# Designing a minibinder against an Hpt domain

The target was an Hpt domain-containing protein from Sphingorhabdus sp.

Target sequence: MPNVLTTDKDVLLQAIKDHSEAEEHSSRADDVTDSKTQRSAQRLAERIPAYLENCSHNVTIMQEALDRADFEAVAILGHNLRGSGGAFGFQAITDFGAGLELASEDNDLEKARTLLRALSSYLKGIEIPA

Starting binder sequence: MSERLIEITVDLYFEIEDEIIEILVDYGMEDVFNDDNVDNMVYGKALSYAKYYGLDDEEFEKIFNTLVDLLIPAYEKIKEELKQ

A model of the two together, with the target as the first chain:
Amino acid sequence: MPNVLTTDKDVLLQAIKDHSEAEEHSSRADDVTDSKTQRSAQRLAERIPAYLENCSHNVTIMQEALDRADFEAVAILGHNLRGSGGAFGFQAITDFGAGLELASEDNDLEKARTLLRALSSYLKGIEIPA
Amino acid sequence: MSERLIEITVDLYFEIEDEIIEILVDYGMEDVFNDDNVDNMVYGKALSYAKYYGLDDEEFEKIFNTLVDLLIPAYEKIKEELKQ
């Protein structure tokens, strides 16, 4: 089933423009634009703990996948970490993700386990114990 | 939305769409890759692009909201096609 339809660029451009017009109409009804901007900054700061929790959960999933030698699962979750870590200000998470992808390509179980342990320890060092 | 933000949004949309197809089709990961993963992928990539282009919070939010609203239906369409 390799014939998955992708979005046509002209359709996408129109959809983006239509979405922007609809969003602007809704935003124009807002009485405080500065308040919306402040909520966006707060949401970014609030998403960091949830992001780090998701990273920790993904470490557990990848450890279980390695127990099954499921390197494809490790590669895709590592790729997700590689794609997102830098944006949240955690270059180390990006680097761990890239390392996990490489270890998966090599079917290198011990390297992948070592990287996951290091990533788990790194994530615990960021989190504040309750 | 400015022409600049539209071009950034288009580039990012196709990057994410290609990655979703790779995950679901090439790796067959539909049982573990869900809407939360799509949301997180869009969020992280949009933040990375915002840092690269120097976008402010309002510009970031516009790109993020646009991409989530367009890519969730695209993700669902891909899943539906895989049921065939």

All structures and outcomes here were computed rather than measured, and each effect was judged at the predicted binding interface.

## Round 1: Y43Q + N65I

Computationally, the binder carrying Y43Q + N65I bound comparably to the starting design. Neither version settled into a reliable pose, so these mutations in the binder's second and third helices had no contacts to interpret. The starting sequence remained the working design.

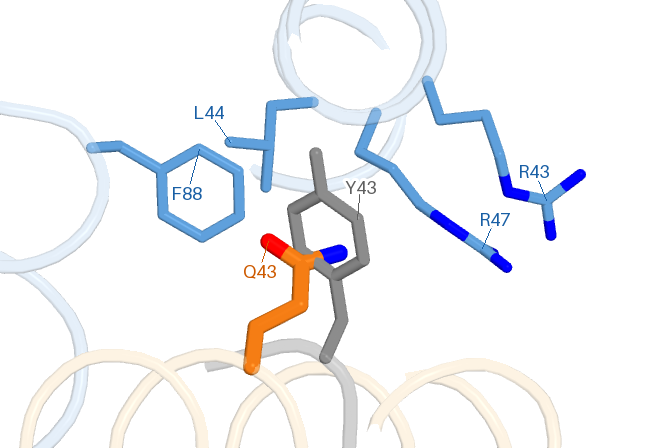
Y43Q near target R43, L44, R47 and F88, with the old side chain gray, the new one orange and the target's residues blue. These views use one predicted model apiece and draw its polar contacts as dashes; only those that persist from model to model count as bonds in the text.

## Round 2: Y27K + V32I

As a result of Y27K + V32I, predicted affinity increased greatly, and a credible pose emerged. K27, in the binder's first helix, lay against target E72 and I76. I32, in the following loop, nestled among target I61, A73, I76 and L77. Isoleucine suits such a nonpolar patch, while lysine offers a hydrocarbon stem for I76 and a charge complementary to E72. Both mutations entered the working design.

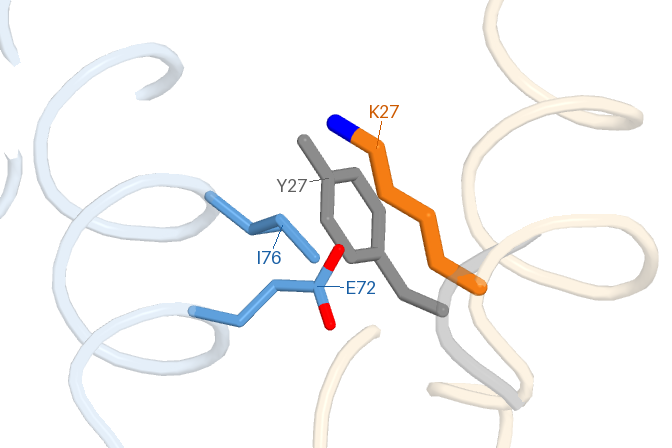
Y27K with target E72 and I76.

## Round 3: D26L + F33K

Introducing D26L + F33K gave a predicted decline in binding. The pose shifted, and first-helix position 26, which had only grazed target M1, now placed leucine against target A73, I76 and L77. In the loop, K33 lost the phenylalanine's contacts with target I76 and N80, and binder K27 left target E72. New hydrogen bonds to target N80 and R47 apparently did not compensate, and the pair was dropped.

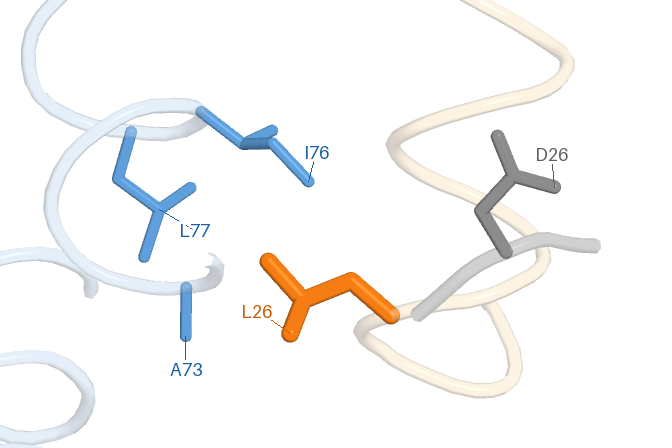
D26L with target A73, I76 and L77, the old binder laid onto the new pose.

## Round 4: E61Y + Q84Y

After E61Y + Q84Y, the modelled binder held the target more loosely than the working design did. In the third helix, E61 had brushed target Q38 and R43, whereas tyrosine rested on S40 and L44. The binder's terminal position 84 made no lasting contact either way. Removing an acid near an arginine may have hurt, as may the loss of contacts from binder V25 and F33. Neither mutation was kept.

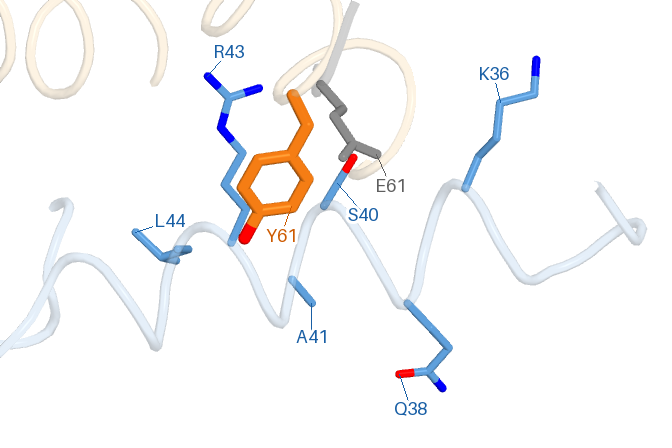
E61Y with target K36, Q38, S40, A41, R43 and L44.

## Round 5: Y13L + D57T

For the Y13L + D57T variant, predicted binding deteriorated. Y13, in the first helix, had hydrogen-bonded to target T7 and leaned on T7 and L12. Leucine, with no hydroxyl, kept only the L12 contact. In the third helix, T57 lost the aspartate's faint touch on target S40. The weaker grip around T7 was a plausible cause, and the working design stood.

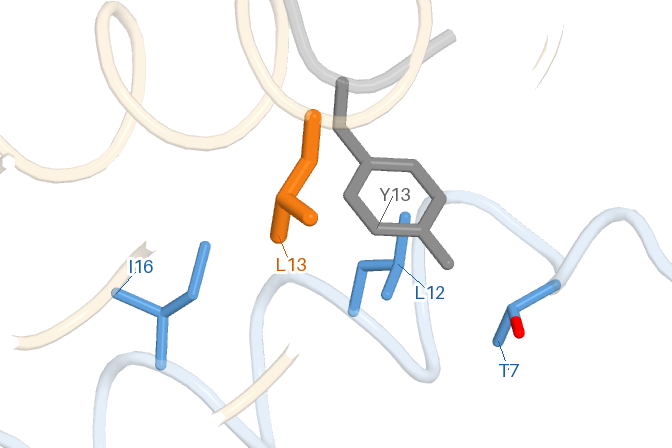
Y13L with target T7, L12 and I16.

## Round 6: M1R + I32V

With M1R + I32V, predicted affinity was roughly retained from the working design. R1 lost the backbone hydrogen bonds that the binder's first residue had made to target S20 and E24. The smaller V32 still reached target I61, A73 and L77, but not I76. Since the pose survived the return to valine, Y27K may have been the more important mutation in round 2. The working design kept M1 and I32.

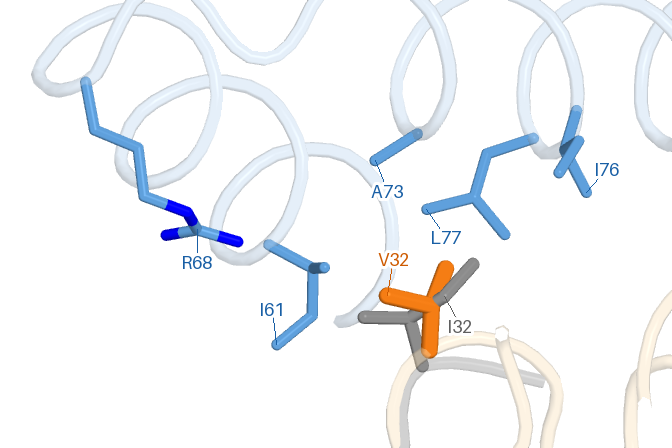
I32V with target I61, R68, A73, I76 and L77.

## Round 7: Y13S + E17Q

Computationally, the binder carrying Y13S + E17Q bound very unfavorably compared with the working design. Both first-helix residues had hydrogen-bonded to target T7, with E17 also bonding to its backbone and resting on T6. S13 touched only target L12, and Q17 merely skimmed the area. Serine was probably too short to replace tyrosine, and a neutral amide is a weaker acceptor than a carboxylate. Both were discarded.

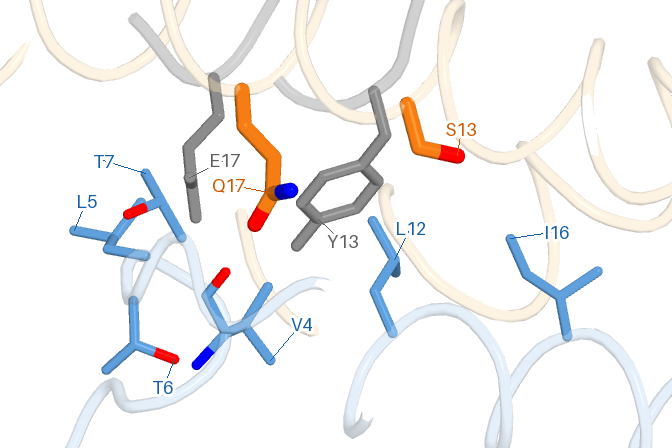
E17Q and Y13S with target V4, L5, T6, T7, L12 and I16.

## Round 8: V10M + F14Y

As a result of V10M + F14Y, predicted affinity increased. In the first helix, V10 had touched target L12 and L13, and the longer, flexible methionine reached K9 and I16 as well. Y14 kept the phenylalanine's packing on target T7 and L12 and added hydrogen bonds to the backbone of T7 and K9, presumably through its hydroxyl. Either mutation could have driven the gain, and both were carried forward.

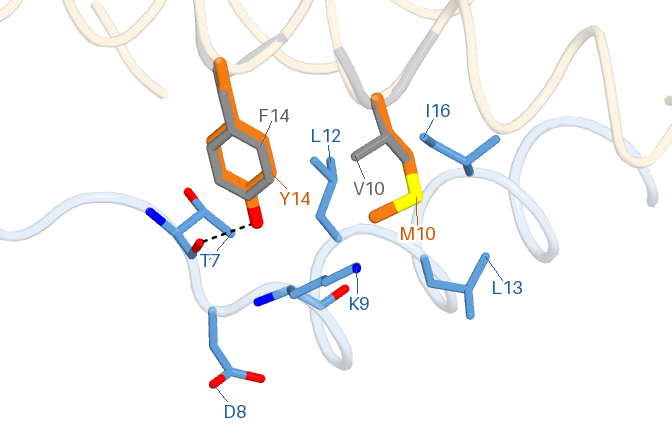
V10M and F14Y with target T7, D8, K9, L12, L13 and I16.

## Round 9: D36Y + F64L

Introducing D36Y + F64L brought a decline in modelled binding. Y36, in the second helix, touched target N54 as aspartate had, but nearby binder N37 lost its hydrogen bond to that residue. In the third helix, L64 gave up the phenylalanine's contact with target R47. A flat ring suits an arginine side chain, so its removal may have contributed, although binder Y43 gained a hydrogen bond to R47. The pair was set aside.

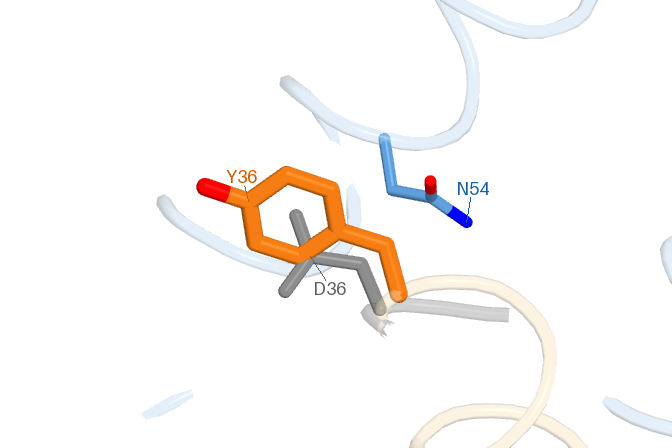
D36Y with target N54.

## Round 10: V25I + F64W

After V25I + F64W, the binder was predicted to hold on more loosely than the working design did. Tryptophan at 64 kept target R47 and added R43. In the first helix, however, I25 lost the valine's contact with target V4, as did binder I21. Losing V4 may have outweighed the broader ring contact, or tryptophan may itself have fitted poorly. The working design was unchanged.

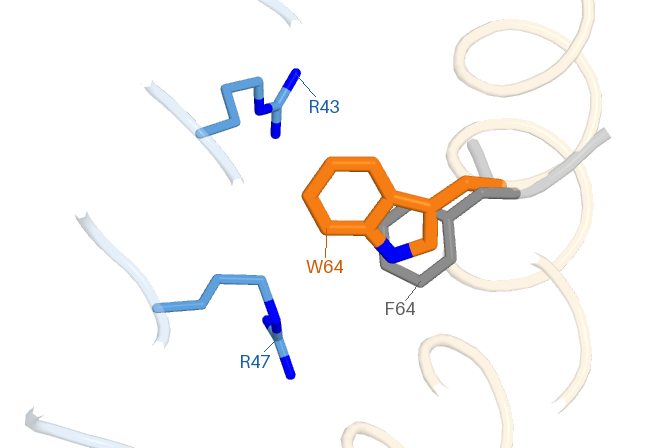
F64W with target R43 and R47.

## Round 11: M29L + N40D

For the M29L + N40D variant, computed binding deteriorated sharply. L29, in the loop, kept the methionine's partners, target E72, A73 and I76. In the second helix, N40 had lain against target Y51 and F88, whereas D40 kept Y51, lost F88 and hydrogen-bonded to N54. Placing a charge beside aromatic rings may have been costly, and contacts with target V4 also disappeared. Both mutations were rejected.

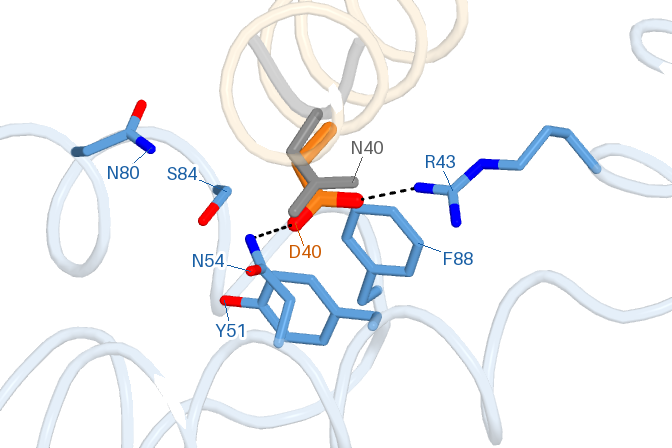
N40D with target R43, Y51, N54, N80, S84 and F88.

## Round 12: Y13N + F33M

With Y13N + F33M, predicted affinity was greatly diminished, and no reliable pose remained. The pair removed rings from two separate patches: Y13 had engaged target T7 and L12, and F33 had covered target I76 and N80. The damage could not be apportioned, but it agreed with the earlier losses when either position was mutated. The working design kept both aromatic residues.

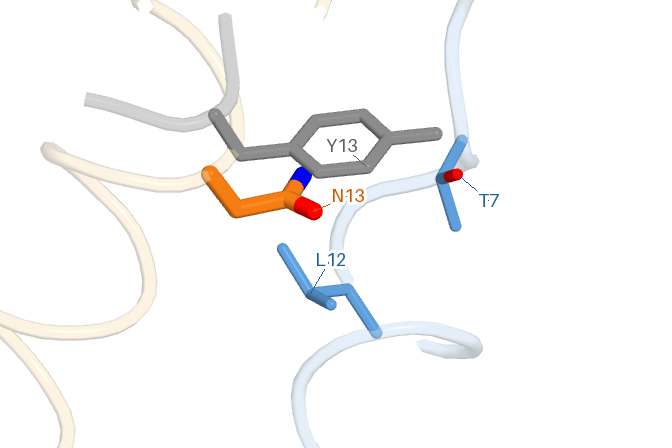
Y13N with target T7 and L12.

## Round 13: D36A + D39E

Computationally, the binder carrying D36A + D39E bound favorably compared with the working design. In the second helix, A36 still touched target N54, while E39 gave up the aspartate's salt bridge to target R47. Binder N37 exchanged a hydrogen bond to target N54 for one to N80. These contacts did not clearly explain the gain, though both new residues generally favor helices more than aspartate does. Both joined the working design.

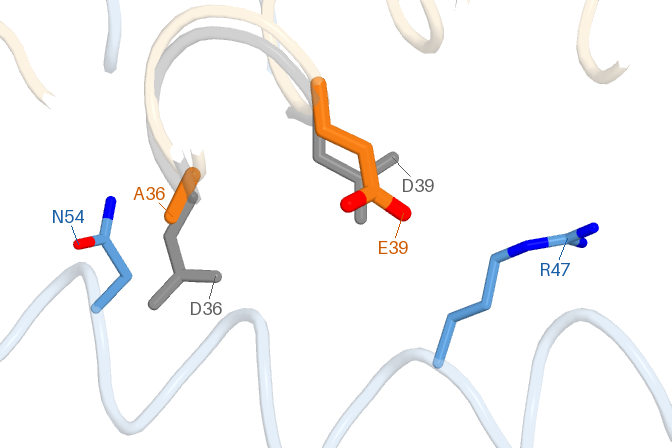
D36A and D39E with target R47 and N54.

## Round 14: M29H + D57T

As a result of M29H + D57T, predicted affinity decreased. H29 preserved the loop's contacts with target E72, A73 and I76 and added a hydrogen bond to E72. D57 by now hydrogen-bonded to target S40, and threonine lost that contact altogether. The cost may have come from this loss or from setting a polar ring on a partly nonpolar patch. Neither mutation was retained.

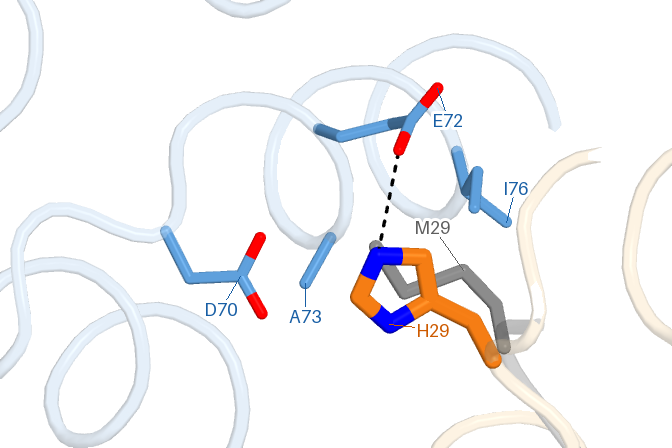
M29H with target D70, E72, A73 and I76.

## Round 15: Y43F + D57I

Introducing Y43F + D57I produced a steep decline in predicted binding. In the second helix, F43 stayed against target L44, A87 and F88 but lost the tyrosine's contact with R47. I57 touched target A41 and L44 and could not hydrogen-bond to S40, which binder E61 took up instead. Removing two polar groups probably suited this partly polar surface poorly, and the pair was dropped.

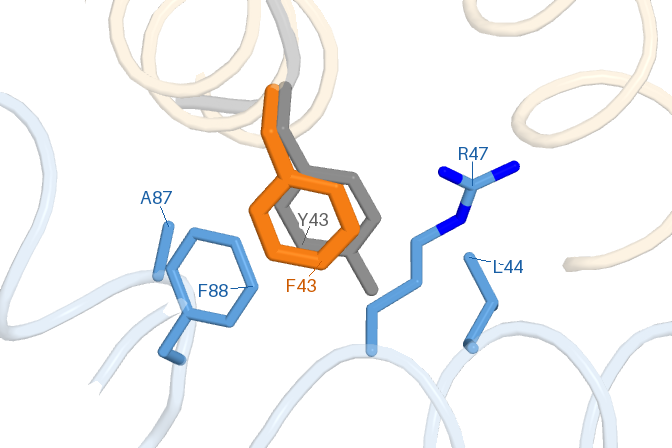
Y43F with target L44, R47, A87 and F88.

## Round 16: D57E + E61S

After D57E + E61S, the modelled binder gripped the target more loosely than the working design did. E57 kept its charge but lost the hydrogen bond to target S40, only grazing T37 and A41. E61 had formed salt bridges with target R43 and R47, which the short, neutral serine could not replace. Side-chain length as well as charge seemed to matter along the third helix, and both original acids stayed.

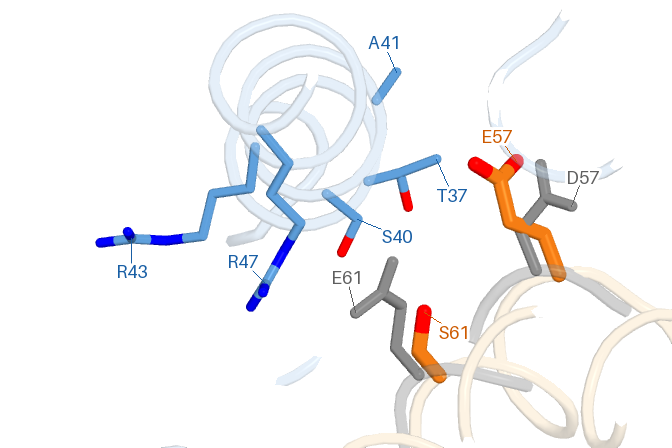
E61S and D57E with target T37, S40, A41, R43 and R47.

## Round 17: V25K + N40I

For the V25K + N40I variant, predicted binding deteriorated severely. K25 lost the valine's contact with target V4. I40 kept target Y51 but traded F88 for N54 and N80. Binder K27 and M29 also slipped off target E72, while binder D26 came close to that like charge. Because uncharged isoleucine lost F88 just as aspartate had, position 40 may have depended on asparagine's particular fit. The working design stood.

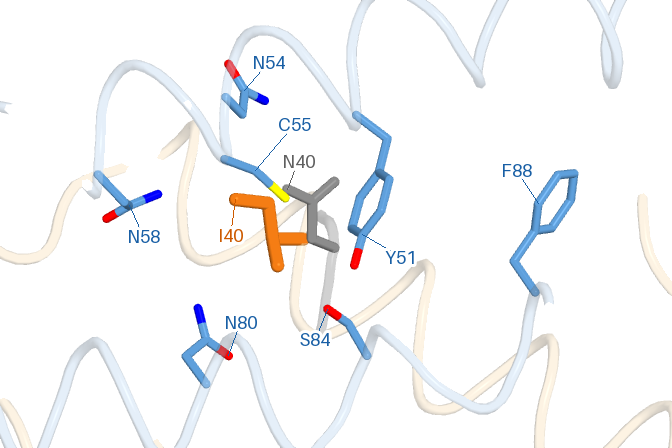
N40I with target Y51, N54, C55, N58, N80, S84 and F88.

## Round 18: Y14I + E58D

With Y14I + E58D, predicted affinity was diminished versus the working design. I14 still touched target K9 and L12 but lost T7 and the tyrosine's backbone hydrogen bonds. In the third helix, D58 replaced a glancing contact with target R43 with a salt bridge to K36. That probably exposed charge pair seemed unable to make up for the tyrosine, and neither mutation was kept.

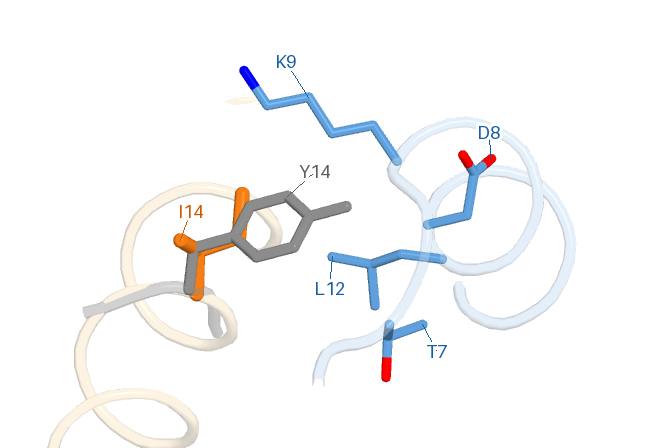
Y14I with target T7, D8, K9 and L12.

## What this target wants from a binder

The best design was the one from round 13, carrying V10M + F14Y + Y27K + V32I + D36A + D39E. It had a confident modelled interface and was predicted to bind far better than the start.

Final binder sequence: MSERLIEITMDLYYEIEDEIIEILVDKGMEDIFNDANVENMVYGKALSYAKYYGLDDEEFEKIFNTLVDLLIPAYEKIKEELKQ

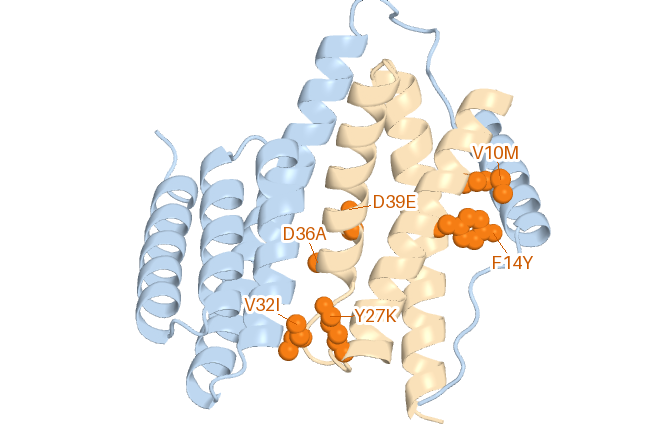
The final complex, with the target pale blue, the binder pale orange and the side chains that differ from the start as orange spheres.

Since mutations came in pairs, preferences at single positions remained inferences. Along the binder's first helix, the predictions favored tyrosines at 13 and 14 and glutamate at 17, all hydrogen-bonding around target T7. They also favored methionine at 10 against target L12, L13 and I16, and valine at 25 against V4.

At the target patch around E72, A73, I76 and L77, the models favored binder K27 followed by nonpolar loop residues: methionine at 29, isoleucine or valine at 32, and phenylalanine at 33. In the second helix, they favored the A36 and E39 pair, with N40 and Y43 against target F88. In the third, they favored aspartate at 57 for target S40, glutamate at 61 for R43 and R47, and phenylalanine at 64 beside R47.

The predictions argued against removing the rings at binder positions 13, 14 and 33, replacing the acids at 57 and 61, or altering V25 and N40. They also argued against trading an established contact for a new hydrogen bond or salt bridge, since several variants gained such a bond and still lost predicted affinity.